# Designing a minibinder for an ABM domain-containing protein

Our target is an ABM domain-containing protein from the Terrabacteria group.

Target sequence: MSVVKINAIHVPEGKGPELEQASRPVPTRWTPGFEGFQLLRPVKGDDRYFVVTTWATEEDYRNWRDGKAGEHHGGDRRPVATGADLLEFETVEF

Starting binder sequence: GEEEEEAREYAERLLRFMKVIVDIFLDSLDEEEDEPEREFREQVARLMERARRYAEDLEEDPEEAGFVPAELQLFVEDLISAYNQFKEAKRRLQ

In silico complex, binder last:
């Protein structure tokens, strides 16, 4: 079972290619539990781009978010993802 | 070395991505200069400053900077969260 975090963004017509170019992957170092990054371009049904990360467990995501956020924010508390534009899923295994 | 060059590339991609996303959100504003809009712009400024600090940390200590794709996820989450707070505050003014 993996956890999927999605940031859904309304991107004005014409801005998509610029966002896609900025999101092109570079080699990354290992972060425990991180499984992947995707940028999804809308085709039908929804008109938002989805910024997608996949993690082995919710705890792996939280450990990274809380540890990393604390280091960069001087201890400020980071918001928990909420709302229709901040989506969370679990993969189903058969 | 090669590790430092990768870190500079990561930093440049982070800042480019954040700039594109921030511009998308700021371009959607009506520029009425009410308190909700002022607060949102201040939150955006803080997020951009955080991104700049992370980019500097990558250049100074590439081993401790973490994954750029995961950090992009967190910045976008915080930006969406700030924008949702802005929308709620605007709704209350009506």
């Amino acid at each position: 079972m993996s956890v999927v975090k999605i940031n859904a963004i309304h991107v004005p017509e014409g801005k998509g290619p610029e966002l896609e170019q900025a999101s092109r992957p570079v080699p990354t170092r290992w972060t425990p539990g991180f499984e992947g990054f995707q940028l999804l371009r809308p085709v039908k049904g929804d008109d938002r781009y989805f910024v997608v990360t996949t993690w082995a467990t919710e705890e792996d995501y939280r450990n990274w978010r809380d540890g990393k956020a604390g280091e960069h924010h001087g201890g400020d508390r980071r918001p928990v993802a909420t709302g229709a534009d901040l989506l969370e899923f679990e993969t189903v295994e058969f | 070395g090669e590790e430092e060059e990768e870190a500079r590339e990561y930093a440049e991609r982070l800042l480019r991505f954040m700039k594109v996303i921030v511009d998308i959100f700021l371009d959607s504003l009506d520029e009425e200069e009410d308190e909700p809009e002022r607060e949102f712009r201040e939150q955006v400024a803080r997020l951009m400053e955080r991104a700049r600090r992370y980019a500097e940390d990558l250049e100074e200590d590439p081993e401790e900077a973490g994954f750029v794709p995961a950090e992009l996820q967190l910045f976008v989450e915080d930006l969406i969260s700030a924008y949702n707070q802005f929308k709620e505050a605007k709704r209350r003014l009506q």

Every structure and outcome we discuss is a computational prediction, untested by experiment.

## F25N and A65L

We begin with the starting binder as our baseline and make F25N and A65L. F25 only grazes target I9, and A65 has no stable contact. The pair is computed to be strongly unfavorable, so the baseline stays. No reliable pose emerges, and such faint contacts don't explain the loss.

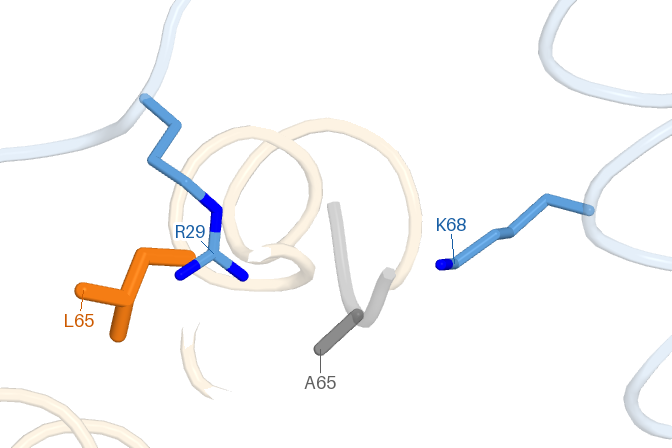
A65L, overlaid on the earlier pose near target R29 and K68, with the old side chain gray, the new one orange and target residues blue. The close-ups each come from a single predicted structure, whose polar contacts are dashed; a bond that most other predictions lack is treated as absent in the text.

## I24L and R50K

I24L changes a residue resting on target V11 and P12, while R50K changes one that hydrogen-bonds to target H73. Together they are predicted to diminish binding. The new placement is uncertain, but both replacements preserve chemical character, so shape may matter.

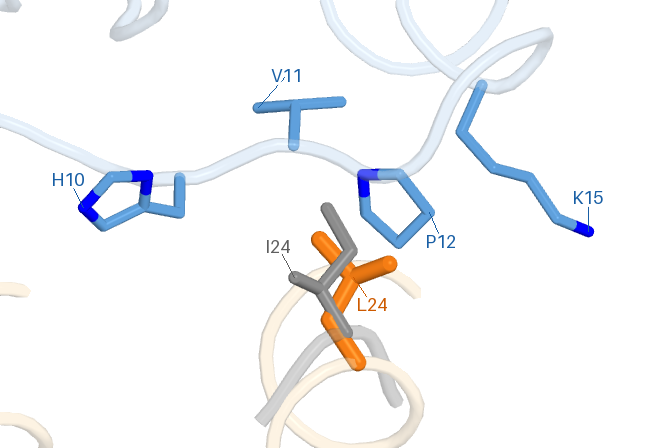
I24L beside target H10, V11, P12 and K15.

## R13E and Q73M

Now consider R13E and Q73M. R13 hydrogen-bonds to the backbone of target R24, and Q73 touches target T53 and makes a backbone hydrogen bond with target N7. This design is expected to reduce affinity sharply. Without a dependable pose, we can only suspect that easing repulsion with target R24 fails to repay what is lost.

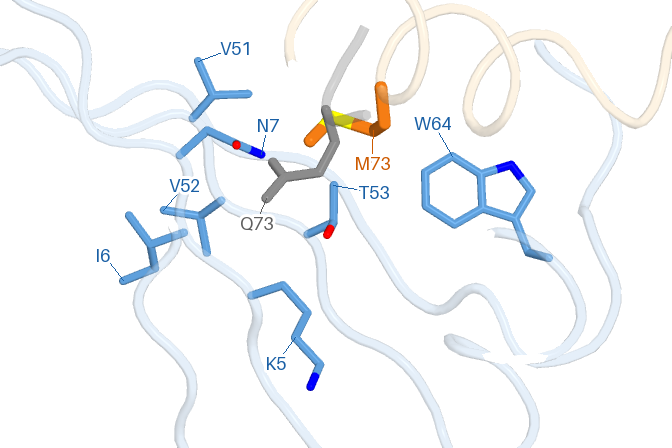
Q73M among target K5, N7, V51 and T53.

## E9Q, E71Q, L74Q and E77D

Here E9, which touches target V26, becomes glutamine, as do E71 and L74, both against target W64. E77D shortens a side chain bonded to target Y61 and R65. The combination is computed to be unfavorable. Its contacts are unresolved, though aspartate may be too short to reach those partners.

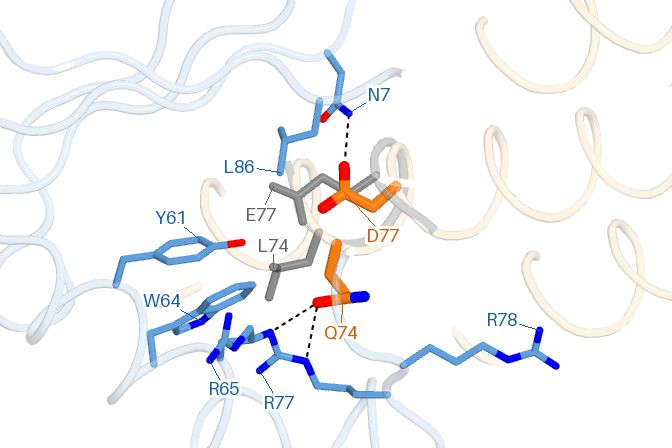
E77D and L74Q near target Y61, W64 and R65.

## E9N, L74F, D78E and K87I

L74F enlarges a residue lying against target Y61, W64 and R65, and D78E lengthens a salt-bridge partner of that arginine. E9N and K87I alter a contact with target V26 and a faint one with target D85. These replacements are predicted to diminish binding and leave the pose uncertain. Perhaps phenylalanine crowds the target helix.

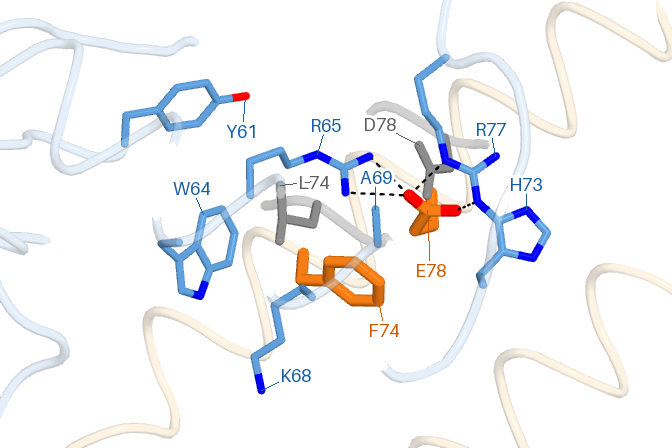
L74F and D78E facing target Y61, W64 and R65.

## Y10R, R50K, F67E and V76S

Y10R and F67E replace aromatic residues lining the target loop from V26 to T31. With them come R50K, at target H73, and V76S, at target N7 and I9. The set is expected to reduce affinity. We have no trustworthy pose, but removing both rings may leave that loop poorly supported.

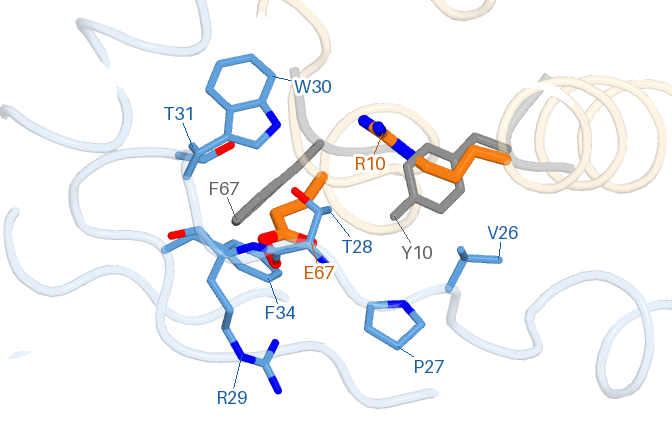
F67E and Y10R along target V26 through T31.

## I24L and I80V

I24L, at target V11 and P12, now joins I80V, which trims a residue touching target N7, D85 and L86. The pairing is computed to be unfavorable, with no clear binding geometry. Both designs containing I24L lose ground, hinting at a preference for isoleucine, although neither isolates it.

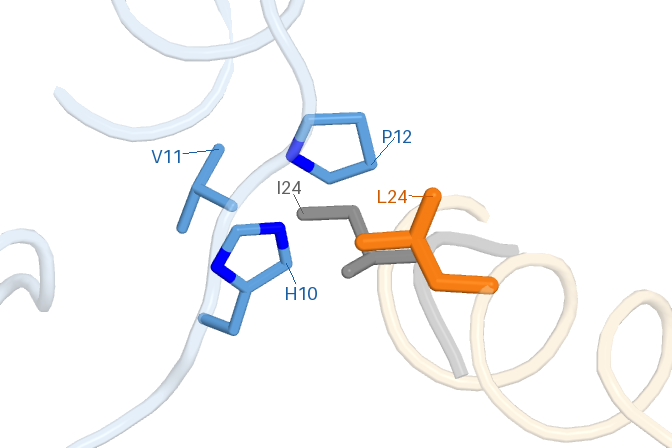
I24L next to target H10, V11 and P12.

## P69W, Q73N, V76Y and E77R

Along the binder's third helix we make P69W, Q73N, V76Y and E77R. P69 meets target T28 and F37, Q73 and V76 meet target N7, and E77 pairs with target R65. This design is predicted to diminish binding greatly and cannot be placed reliably. Added bulk and an arginine facing an arginine are both plausible causes.

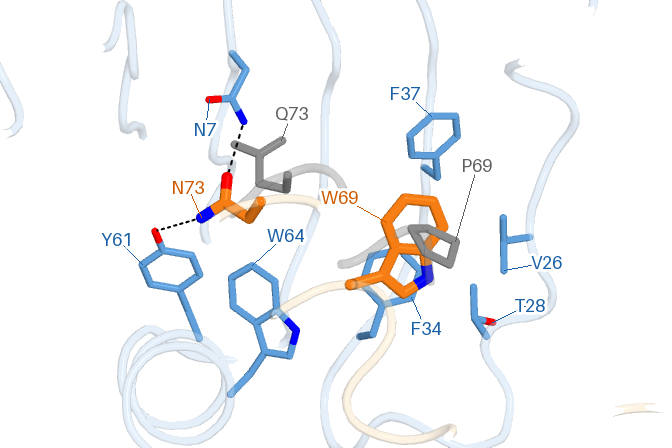
P69W and Q73N with target N7, T28, F37 and W64.

## F17L, E64Q, L74Q and D78E

F17L removes a ring from target L19, A22 and S23, and E64Q changes a residue skimming target R29 and K68. L74Q and D78E alter two neighbors of target R65. Collectively they are expected to reduce affinity. The pose is unsettled, though leucine may cover less of the patch around target L19.

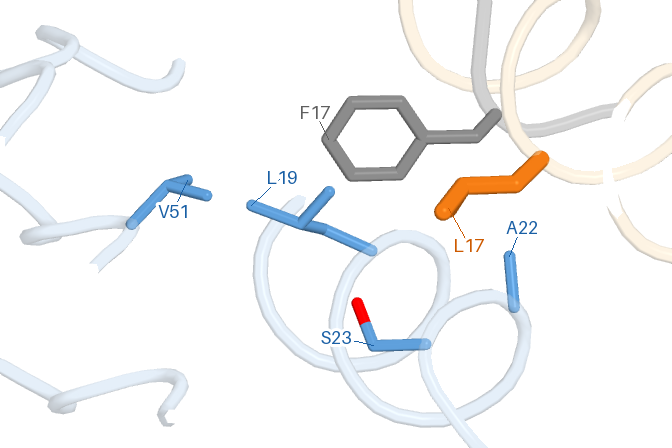
F17L beside target L19, A22 and S23.

## E63D and L74K

E63D shortens a residue that just brushes target R29, and L74K puts a charge where leucine meets target Y61, W64 and R65. The result is computed to be unfavorable. We cannot read the new contacts, but lysine would plausibly repel target R65.

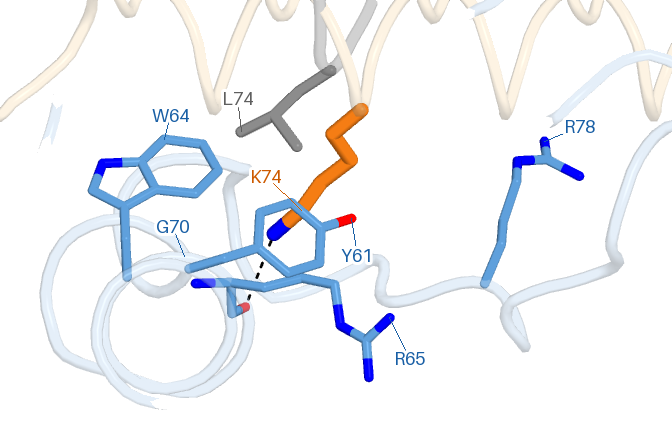
L74K near target Y61, W64 and R65.

## R16E, E64R, F75M and I80E

R16E and E64R reverse charges, the first against target A22 and the second loosely near target R29 and K68. F75M changes a residue without a steady partner, and I80E changes one touching target N7, D85 and L86. The combination is predicted to diminish binding severely. No convincing pose results, and an acid beside target D85 is one suspect.

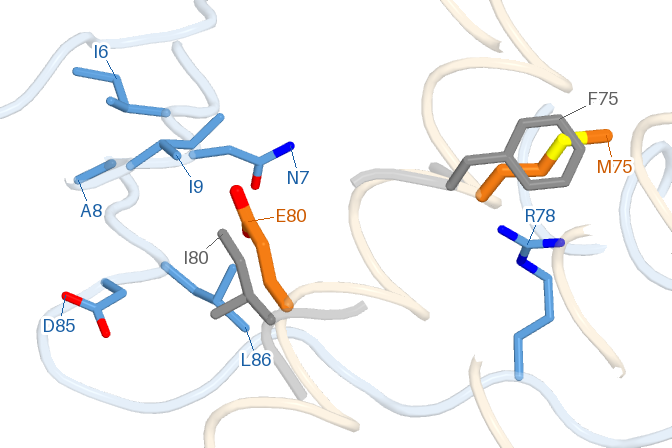
I80E and F75M, overlaid on the earlier pose near target N7, D85 and L86.

## V76D, S81N, N84L and K87E

V76D places an acid where valine touches target N7 and I9. S81N, N84L and K87E alter glancing contacts with the target stretch from P79 to D85. These replacements are expected to reduce affinity substantially. The geometry is unknown, but burying a charge against target I9 could be costly.

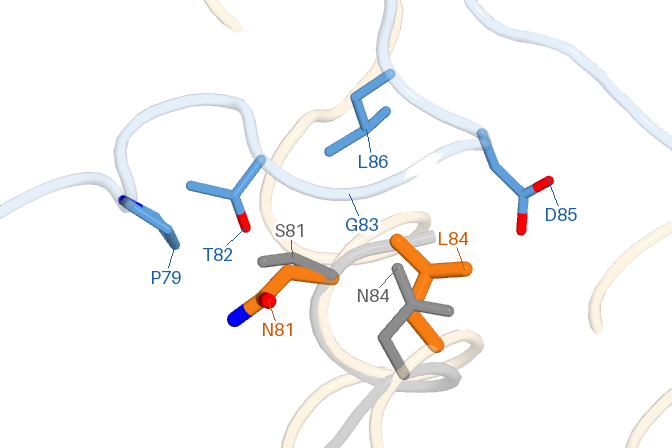
N84L and S81N, overlaid on the earlier pose near target P79, T82 and D85.

## F25V, E64K, A65V and E77D

F25V, E64K and A65V change residues with little or no target contact, while E77D again shortens the partner of target Y61 and R65. This design is computed to be highly unfavorable, so the starting binder remains our baseline. Lost reach at binder position 77 would fit, though there is no firm pose to check.

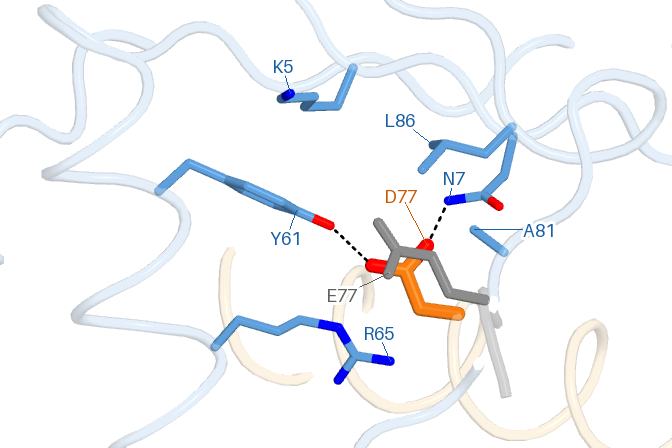
E77D with target Y61, R65 and L86.

## F67E, A70M, Q73H and V76S

F67E, at target R29 through T31, and V76S, at target N7 and I9, return with different company. A70M enlarges a residue facing target F34, W55 and W64, and Q73H changes the one at target N7 and T53. The set is predicted to boost binding greatly, and all four replacements enter the baseline.

Look at what they do. M70 touches the same three aromatic residues and adds target T31. H73 keeps the backbone bond with target N7, hydrogen-bonds to target T53 and reaches target K5. S76 hydrogen-bonds to target N7, and E67 forms a salt bridge with target K68. Elsewhere, binder L72 gains target F37, while binder Y54 leaves target H72.

Methionine probably fills the aromatic pocket better than alanine, and histidine offers the target's strands a flat ring with polar atoms. Because F67E and V76S also appear in a losing design, A70M and Q73H are tempting explanations, but neither is tested alone.

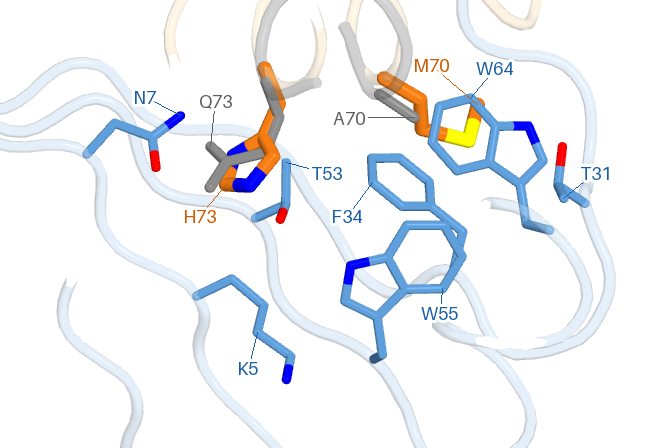
Q73H and A70M among target K5, N7, F34, T53, W55 and W64.

## R13Q, F17Q, R50L and E63H

On this baseline we make R13Q, F17Q, R50L and E63H. R13 bonds to the backbone of target R24, F17 covers target L19 and S23, R50 bonds to target H72, and E63 grazes target R29. The design is expected to reduce affinity markedly, and we set it aside.

The binder shifts. Q17 bonds to the backbone of target A22 and R24, Q13 merely brushes target V26, L50 meets target R77, and H63 has no steady partner. Target L19 loses contact with binder positions 17 and 20, suggesting that the new hydrogen bonds cannot replace hydrophobic cover.

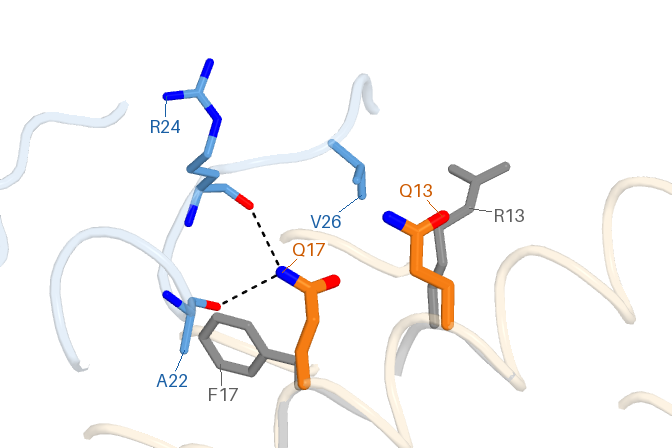
F17Q and R13Q near target A22, R24 and V26, with the old binder overlaid on the new pose.

## V20I and L74A

V20I enlarges a residue against target E18 and L19, while L74A shrinks one now lying against target W64 and K68. The pair is expected to enhance affinity, and we carry both forward.

I20 keeps the same partners, and A74 sits against target W64 and R65. Binder E67 gains packing and a hydrogen bond with target W64, although binder H73 loses its bond to target T53. Alanine may let the helices settle together, or isoleucine may cover target L19 more fully; we cannot separate the two.

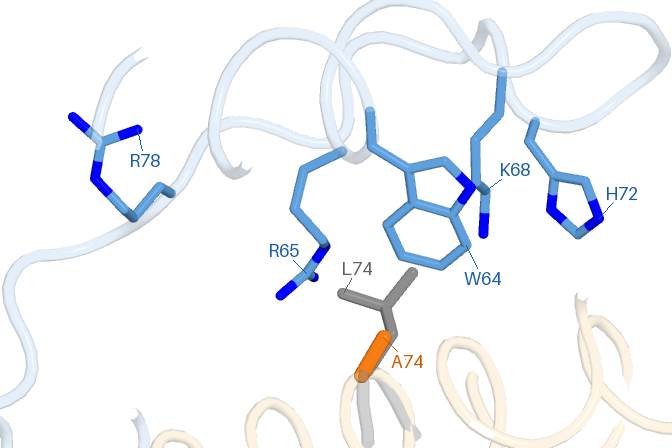
L74A beside target W64, R65 and K68.

## E67I and D78E

E67I replaces that partner of target W64, and D78E lengthens the acid paired with target R65. Together they are computed to be very unfavorable, leaving the baseline unchanged. I67 only skims target R29 through T31, E78 turns to target H73, and binder E71 loses its salt bridge to target K68. The likely cost is a disrupted polar network around target W64 and R65.

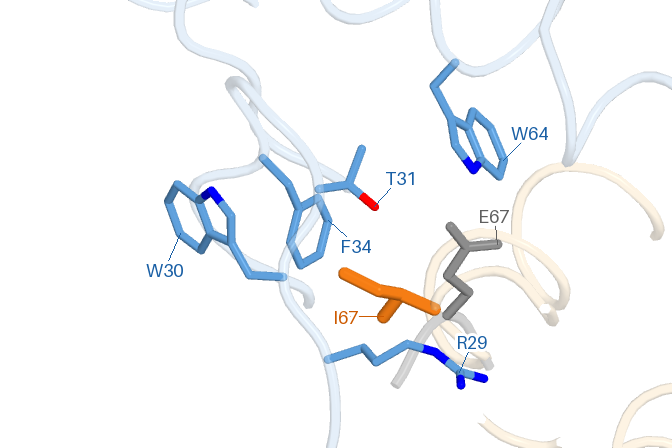
E67I with target R29, W30, T31 and W64.

## Y10W and I80Q

Y10W enlarges the ring on target V26, and I80Q puts a polar group where isoleucine meets target N7, I9, D85 and L86. This design is predicted to diminish binding steeply and is not kept. W10 adds target P25, but Q80 retains only target D85, to which it hydrogen-bonds. Binder H73 also loses its backbone bond with target N7, so a loosened hold on the strands seems likely.

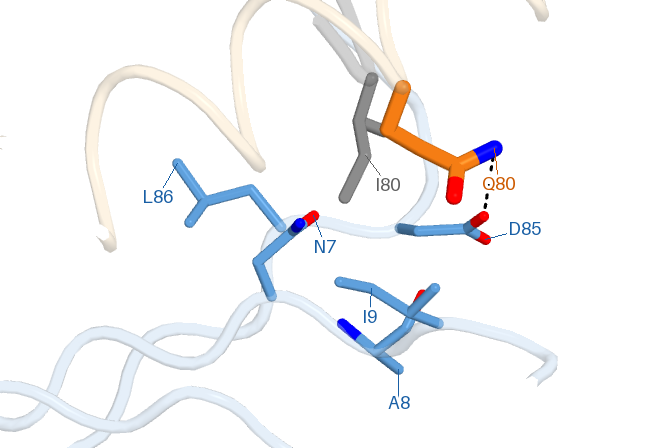
I80Q near target N7, I9, D85 and L86.

## R16F and E67D

R16F changes the residue on target A22, and E67D shortens the acid bonded to target W64. They are expected to reduce affinity greatly, so the baseline stands. F16 moves to target E18, while D67 leaves target W64 for target R29, T31 and K68. Binder F17 also loses target S23. As with E67I, giving up target W64 may matter, though a second replacement clouds each comparison.

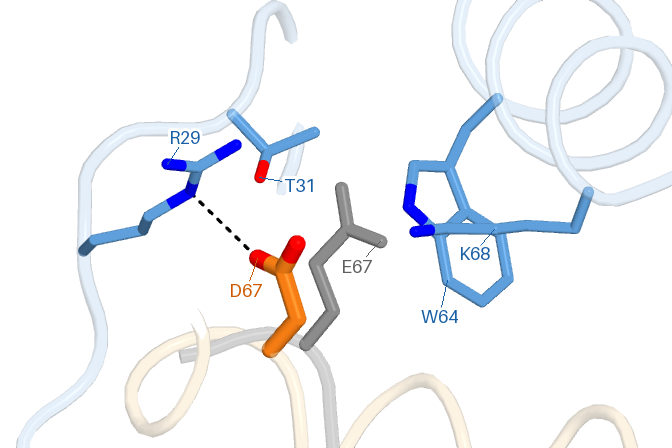
E67D among target R29, T31, W64 and K68.

## What this target wants

The best design carries V20I, F67E, A70M, Q73H, L74A and V76S. Together these are predicted to boost binding greatly over the start, with a confidently modelled interface.

Final binder sequence: GEEEEEAREYAERLLRFMKIIVDIFLDSLDEEEDEPEREFREQVARLMERARRYAEDLEEDPEEAGEVPMELHAFSEDLISAYNQFKEAKRRLQ

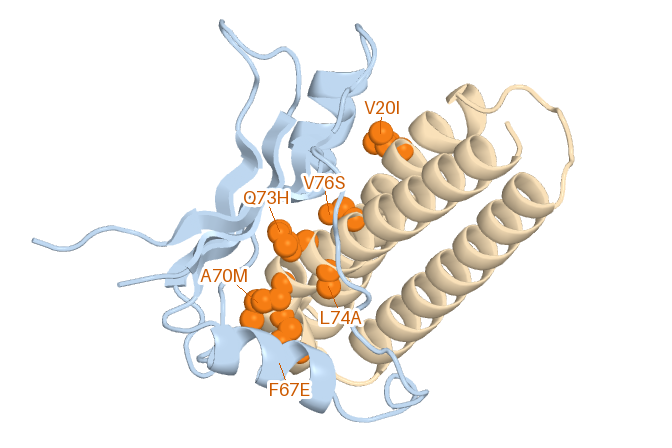
The final complex, with the target pale blue, the binder pale orange and side chains that differ from the start as orange spheres.

Since the replacements always come in groups, our lessons about single positions are inferences. The predictions favor an interface centered on the binder's third helix. There they favor methionine at 70 against target F34, W55 and W64, histidine at 73 against the target's strands, a small residue at 74, serine at 76 for target N7, and isoleucine at 80 for target I9 and L86. They also favor acids of particular lengths: glutamate at 67 for target W64, glutamate at 77 for target Y61 and R65, and aspartate at 78 for target R65.

On the binder's first helix, the predictions favor hydrophobic F17, I20 and I24 over target L19, V11 and P12, with Y10 on target V26 and R13 at the backbone of target R24. They argue against polar residues at binder positions 17 and 80, positive charges at 74 and 77, and assuming that aspartate and glutamate are interchangeable.